# Designing a minibinder against Cortexillin II

The target is Cortexillin II from Oscillospiraceae, possibly a single domain of it.

Target sequence: MARGVAKTSEERIADIEAKKAEFQVKIDNYKAKIAELDSQIKELKDAQKRVQLDELLQAIESSGKTVEEVLSSIAHPSES

Starting binder sequence: NPVIRALIAKIAYLRRLIRLAKRARRSSDSPAGKRVIQKLINLFQDLVEFLQDQLRRAIRRARRRRGGGGDEDHDDQ

Predicted structure:
Amino acid sequence: MARGVAKTSEERIADIEAKKAEFQVKIDNYKAKIAELDSQIKELKDAQKRVQLDELLQAIESSGKTVEEVLSSIAHPSES
Amino acid sequence: NPVIRALIAKIAYLRRLIRLAKRARRSSDSPAGKRVIQKLINLFQDLVEFLQDQLRRAIRRARRRRGGGGDEDHDDQ
């Protein structure tokens, strides 16, 4: 009485496969969102690196010393 | 391309700093001095990697602006 009312086994299998496909689309969408967040993290880290580079170059230029002089004083702190 | 030339020059400068720092570390009798110099070497190497990535991006962008290749002229599919 209740059997065979709405769907065949083939129709049920197709429905299950469609649900699996829906979840796969969601998985792919979340992966894309994670990749976008990774890109934003990289941009922020790149901006930090640009600041670090600028600060390094500014410190060298403003010191009035050559790089060799700075390194020598670090290498030989009691003699410089 | 001035952006590409500037990136190449900065990379070359940092590589020179790395060479100088390695020589100074080797000549140092100070364990504390060696540790500080090693931290500087690590910073310089990290900045070189950053600039190499920026250079790679700049080269790719410049190739797009020039039209890339000849494939735009022949296939219209």
């Amino acid at each position: 009485m209740a059997r065979g009312v709405a769907k065949t086994s083939e129709e049920r299998i197709a429905d299950i496969e469609a649900k699996k496909a829906e979840f796969q689309v969601k998985i792919d969408n979340y992966k894309a969102k994670i990749a976008e967040l990774d890109s934003q993290i990289k941009e922020l880290k790149d901006a930090q690196k640009r600041v670090q580079l600028d600060e390094l170059l500014q410190a060298i230029e403003s010191s009035g010393k050559t790089v060799e002089e700075v390194l020598s004083s670090i290498a030989h702190p009691s003699e410089s | 391309n001035p952006v590409i030339r500037a990136l190449i020059a900065k990379i070359a400068y940092l590589r020179r700093l790395i060479r100088l720092a390695k020589r100074a570390r080797r000549s140092s009798d100070s364990p504390a001095g060696k540790r500080v110099i090693q931290k500087l070497i690590n910073l310089f190497q990290d900045l070189v990697e950053f600039l190499q990535d920026q250079l790679r991006r700049a080269i790719r962008r410049a190739r797009r602006r020039r039209g890339g290749g000849g494939d735009e002229d022949h296939d219209d599919q």

All structures here are computed, and each effect on binding is judged from those models rather than measured.

Step 1. What happens when the binder receives Ser28→Glu and Leu40→Glu? Prediction: the variant ranks far worse, and the starting design remains the parent sequence. Ser28, in the loop between the binder's helices, rests on the target's Ala75 and hydrogen-bonds to its backbone. Leu40, in the second helix, grazes the target's Leu71 and Ile74. The variant has no reliable modelled pose, perhaps because both replacements bring charge to a nonpolar surface.

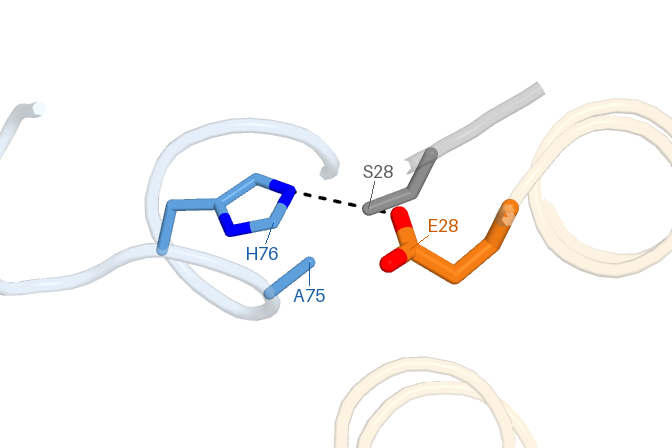
Ser28→Glu near target Ala75 and His76, with the old side chain gray, the new one orange and target residues blue. Only one of the repeated predictions is pictured each time, with dashes for its possible hydrogen bonds; only those that persist from model to model count as bonds in the text.

Step 2. How does the binder fare with Asp29→Tyr and Leu40→Gln? Prediction: computed binding drops sharply, so neither is kept. Loop residue Asp29 only brushes the target's Ala75, and the variant cannot be placed with confidence. Two polar substitutes for Leu40 have now fared badly, which suggests that it needs to be hydrophobic, although neither was tried alone.

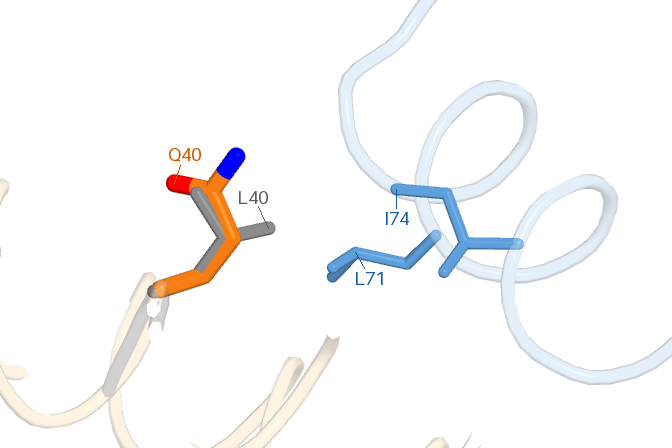
Leu40→Gln, overlaid on the parent's pose, with target Leu71 and Ile74.

Step 3. What do tyrosines do in Leu14→Tyr and Arg57→Tyr? Prediction: the effect is negative, and the parent sequence stays. In the first helix, Tyr14 trades light contact with the target's Leu53 and Leu56 for packing on Leu57 and a hydrogen bond to Asp54. In the second, Tyr57 gives up arginine's salt bridge to the target's Asp46. The pose shifts, and the binder's Phe44, Leu47 and Phe50 each lose a packing partner, which probably outweighs the gains.

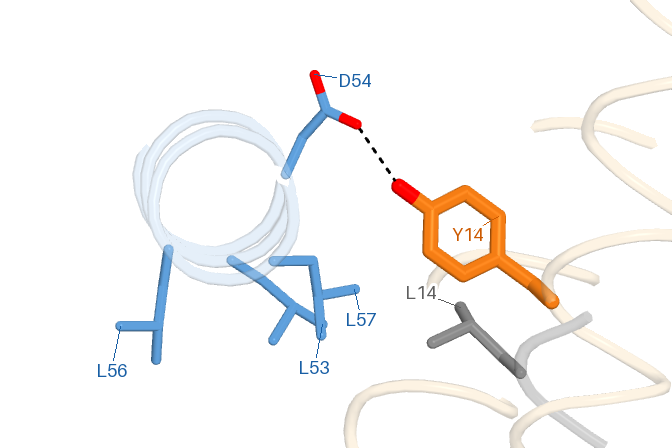
Leu14→Tyr with target Leu53, Asp54, Leu56 and Leu57.

Step 4. What follows from Ala21→Ile together with Leu47→Phe? Prediction: the calculation strongly disfavors the pair, and it is dropped. Ala21, in the first helix, lies against the target's Leu71, while Leu47, in the second, meets the target's Leu53. Both replacements remain hydrophobic but add bulk. No dependable pose emerges, so crowding is plausible but unconfirmed.

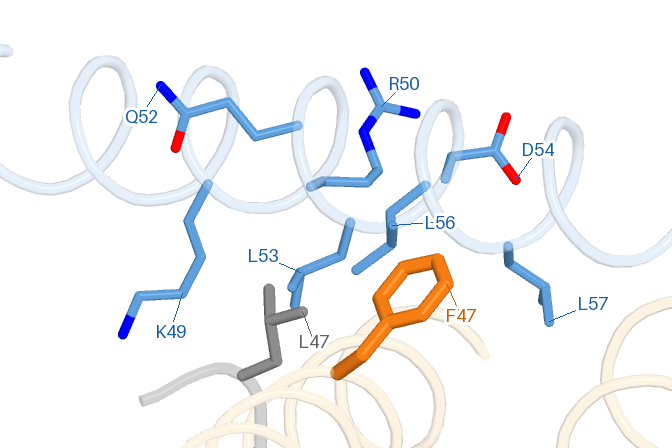
Leu47→Phe with target Lys49, Arg50, Leu53 and their neighbors.

Step 5. How do Phe44→Trp and Gln54→Glu affect the second helix? Prediction: the ranking hardly moves, and the parent sequence is retained. Trp44 covers the target's Leu56 as phenylalanine did. Glu54 exchanges a hydrogen bond to the target's Asp46 for a salt bridge to Arg50. Meanwhile, the binder's Asp53 loses both its bridge to the target's Lys42 and its unfavorable closeness to Asp46. These changes may cancel.

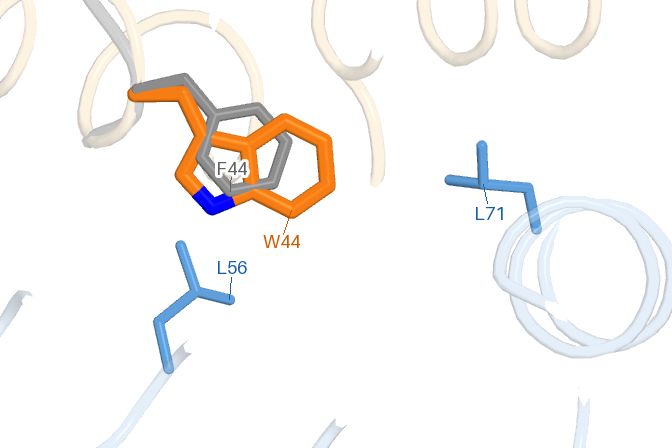
Phe44→Trp with target Leu56 and Leu71.

Step 6. What about Val36→Tyr and Asp53→Gln, in the same helix? Prediction: computed binding is essentially level, so neither is adopted. Tyr36 sits on the target's Ile74 just as valine did. Neutral Gln53 forfeits the salt bridge to the target's Lys42 but also removes the repulsion from its Asp46, apparently an even trade.

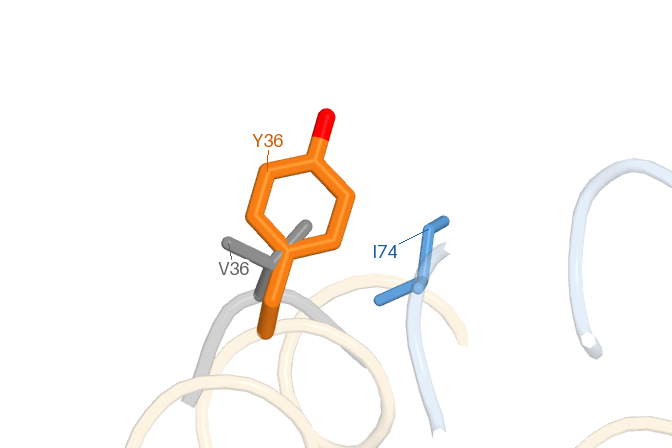
Val36→Tyr with target Ile74.

Step 7. Where do Ala21→Leu and Ser27→Thr leave the design? Prediction: it ranks much worse, and the parent sequence stands. Ser27, at the end of the first helix, makes only faint contact with the target's His76. The variant lacks a trustworthy pose, as in step 4, which also enlarged Ala21. The space against the target's Leu71 may therefore fit little more than a methyl group.

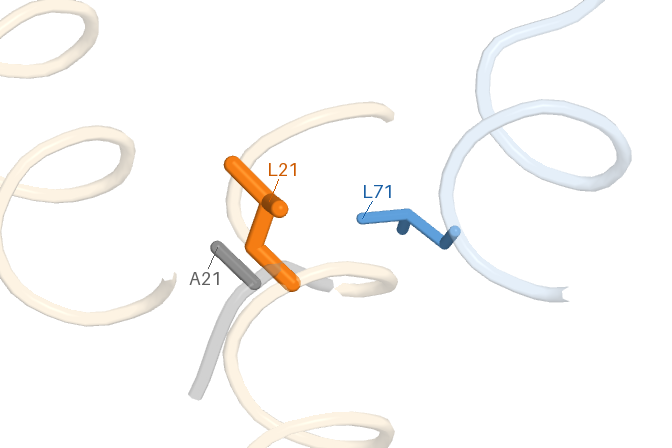
Ala21→Leu with target Leu71.

Step 8. What is the result of Tyr13→Leu with Ile37→Tyr? Prediction: computed binding goes down, and both are discarded. Position 13, in the first helix, switches from the target's Leu57 to Ile60. In the second helix, Tyr37 keeps isoleucine's contact with the target's Ala75 but loses Ile74. Although the first helix gains some packing, the binder's Ser28 and Ser30 let go of the target's Ala75 and Pro77. The larger ring may be prying this end apart.

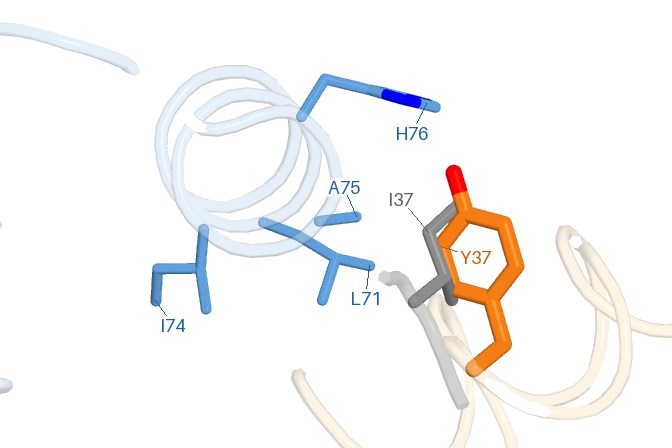
Ile37→Tyr with target Leu71, Ile74, Ala75 and His76.

Step 9. How does the calculation treat Arg16→Leu and Ile37→Phe? Prediction: the effect is strongly negative, leaving the parent sequence in place. Leucine cannot reproduce the salt bridge from Arg16, in the first helix, to the target's Glu68. Phenylalanine again puts a ring where Ile37 fits against the target's Ile74 and Ala75. Either could be responsible, and the pose is too uncertain to tell.

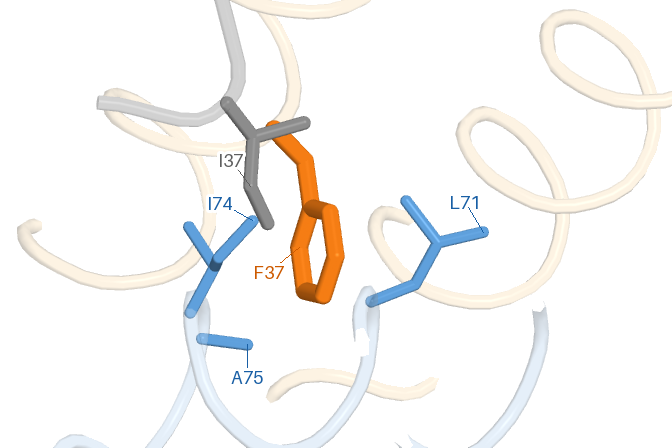
Ile37→Phe with target Leu71, Ile74 and Ala75.

Step 10. What comes of Leu47→Asn and His74→Asp? Prediction: the variant ranks far better and becomes the parent sequence. Asn47 preserves the packing on the target's Leu53 and adds a hydrogen bond to the backbone of its Lys49, something leucine's side chain cannot do. The binder's Leu43 and Phe44 gain contacts with the target's Lys49 and Leu53, respectively, while Phe50 loses Lys49 and Asp53 loses its salt bridge. Position 74, in the binder's tail, has no lasting target contact in either form. Asn47 is thus the likelier cause, though it is not tested alone.

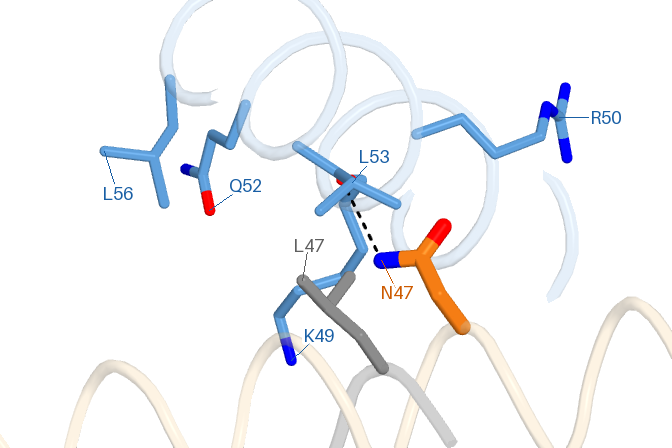
Leu47→Asn with target Lys49, Arg50, Gln52, Leu53 and Leu56.

Step 11. What if Asn47→Trp is combined with Phe50→Leu? Prediction: computed binding falls steeply, and neither is carried forward. Trp47 also hydrogen-bonds to the backbone of the target's Lys49, and it spreads over Lys49, Gln52, Leu53 and Leu56. Leu50 retains the contacts with the target's Asp46 and Arg50. However, the binder's Leu43 and Phe44 lose packing, suggesting that the large ring displaces its neighbors. A side chain that touches more need not improve the whole interface.

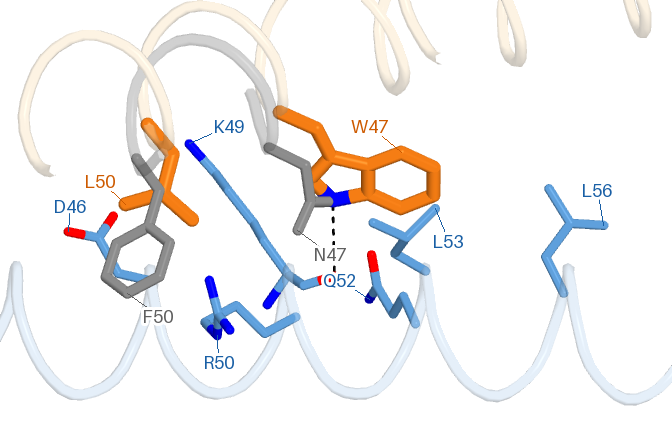
Asn47→Trp and Phe50→Leu with target Asp46, Lys49, Arg50, Gln52, Leu53 and Leu56.

Step 12. How do Phe44→Val and Asn47→Glu compare with the parent sequence? Prediction: they rank worse and are set aside. The shorter Val44 still reaches the target's Leu53, but no longer Leu56. Glu47 lies against the target's Arg50 and Leu53, yet its carboxylate cannot donate the backbone hydrogen bond. The binder's Leu14 also slips off Leu53. Thinner packing and the missing bond could both contribute.

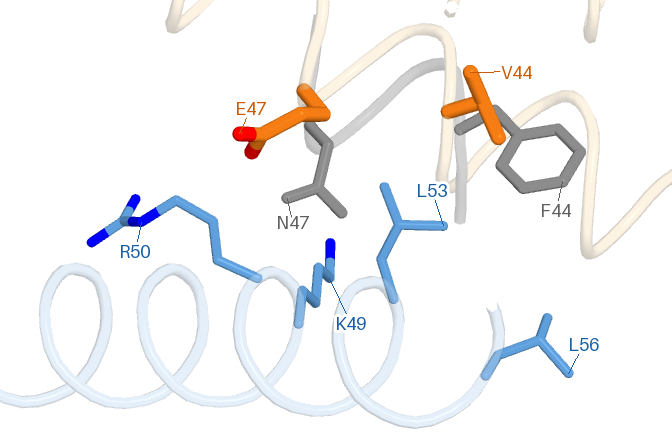
Phe44→Val and Asn47→Glu with target Lys49, Arg50, Leu53 and Leu56.

Step 13. What do lysines bring in Arg25→Lys and Gly33→Lys? Prediction: the pair is heavily disfavored, so the parent sequence is unchanged. Arg25, in the first helix, has no stable target contact, and Gly33, in the second, just skims the target's Ile74. No credible pose is found, and these sparse contacts do not explain why. A long charged side chain may simply not fit where glycine was.

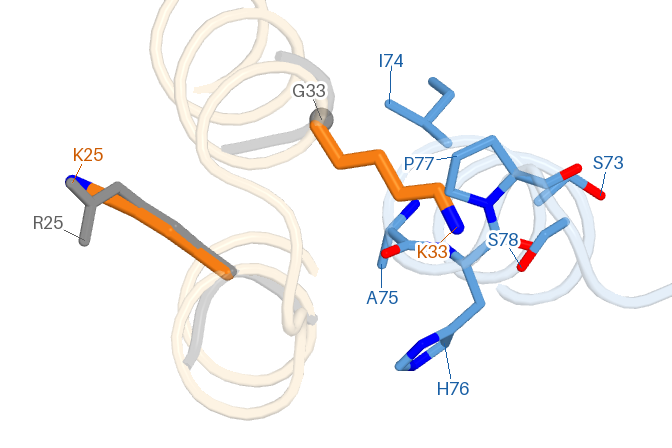
Gly33→Lys and Arg25→Lys, overlaid on the parent's pose, with target Ser73 through Ser78.

Step 14. What changes with Lys10→Gln and Phe50→Ile? Prediction: computed binding goes up, and this variant is the new parent sequence. Lys10, in the first helix, had no steady partner, whereas neutral Gln10 hydrogen-bonds to the target's Arg50. Ile50 keeps the contacts with the target's Asp46 and Arg50 and adds Lys49. The binder's Asn47 now also hydrogen-bonds to Arg50, and both it and Leu51 pack there. Removing a positive charge and a bulky ring may let the binder close around this arginine, but the credit belongs to the pair.

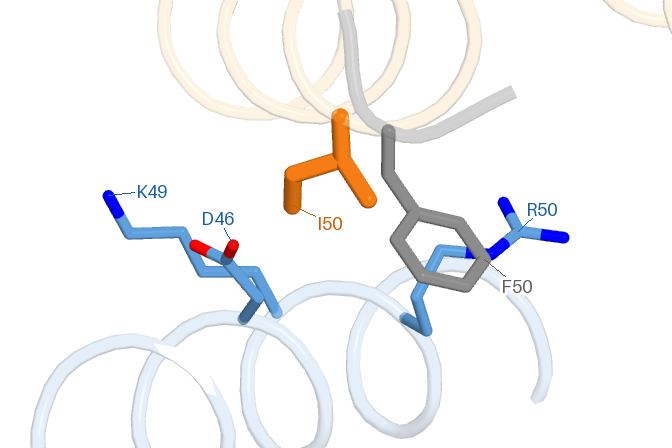
Phe50→Ile with target Asp46, Lys49 and Arg50.

Step 15. How does the design respond to Ala24→Met and Phe44→Lys? Prediction: it ranks far worse, and both are rejected. Ala24, in the first helix, sits against the target's Leu71, and Phe44 covers its Leu53 and Leu56. The variant yields no convincing pose. Methionine may crowd the first site, while lysine brings charge to a hydrophobic patch at the second.

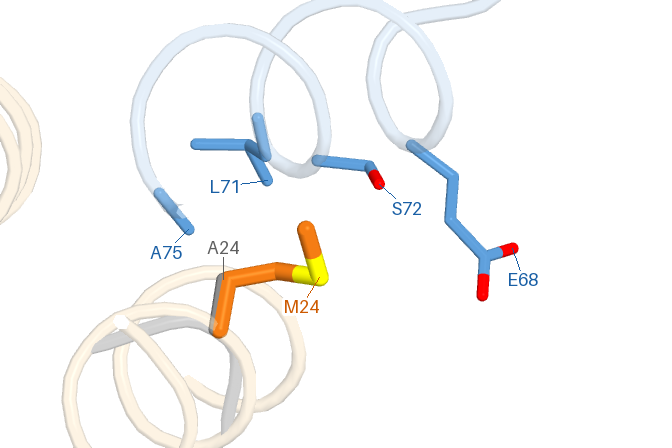
Ala24→Met, overlaid on the parent's pose, with target Glu68, Leu71, Ser72 and Ala75.

Step 16. What do Leu20→Met and Ser27→Val do in the first helix? Prediction: there is no appreciable effect, and the parent sequence is kept. Leu20 only grazes the target's Glu68 and Leu71, while flexible Met20 settles on Val67 and Glu68. Val27 lacks the hydroxyl with which serine hydrogen-bonds to the target's His76 in this parent. The gain and loss may offset each other.

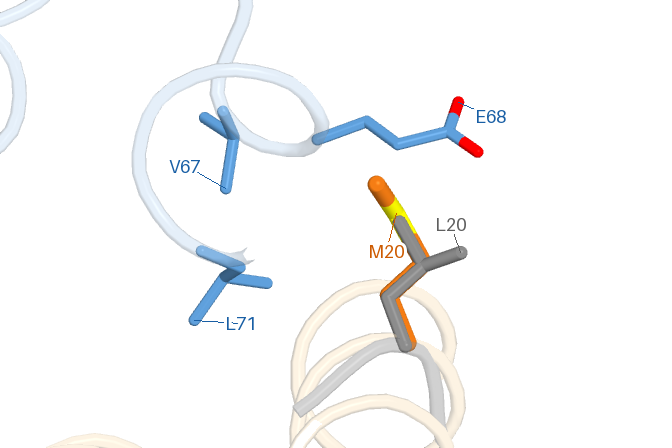
Leu20→Met with target Val67, Glu68 and Leu71.

The best design is the one from step 14, carrying Lys10→Gln, Leu47→Asn, Phe50→Ile and His74→Asp. It ranks far better than the start, and its interface is predicted with confidence.

Final binder sequence: NPVIRALIAQIAYLRRLIRLAKRARRSSDSPAGKRVIQKLINLFQDNVEILQDQLRRAIRRARRRRGGGGDEDDDDQ

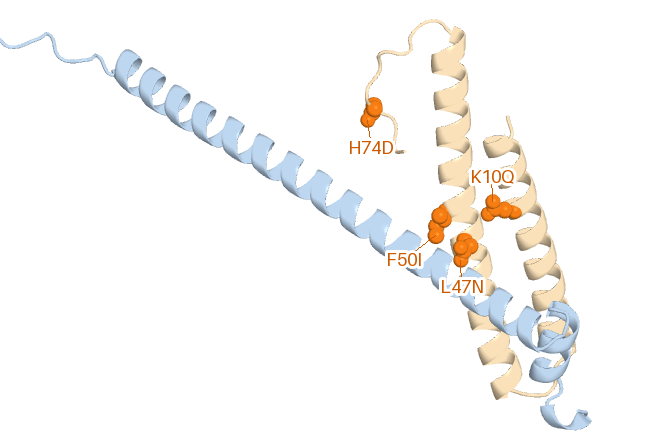
The final complex, with the target pale blue, the binder pale orange and side chains that differ from the start as orange spheres.

What does this target want from a binder? Because the replacements came in pairs, each preference is an inference. Around the target's Lys49 and Arg50, the predictions favor a compact hydrogen-bond donor at binder position 47, with neutral Gln10 and branched Ile50 alongside. The binder's Asp46 and Asp53 add salt bridges to the target's Lys49 and Lys42, though the latter appears dispensable. Over the target's Leu53 and Leu56, the calculation favors a large aromatic residue at position 44, supported by Leu14.

Along the target's Val67 to Pro77, the predictions favor a close fit: Leu17 on Val67, small Ala21 and Ala24 on Leu71, Val36 and Ile37 on Ile74, and Ser28 and Ser30 on Ala75 and Pro77. They disfavor variants with extra bulk at binder positions 21, 24 or 33, rings at 37 or 47, polar residues at 40, or charge at 28, 44 or 47.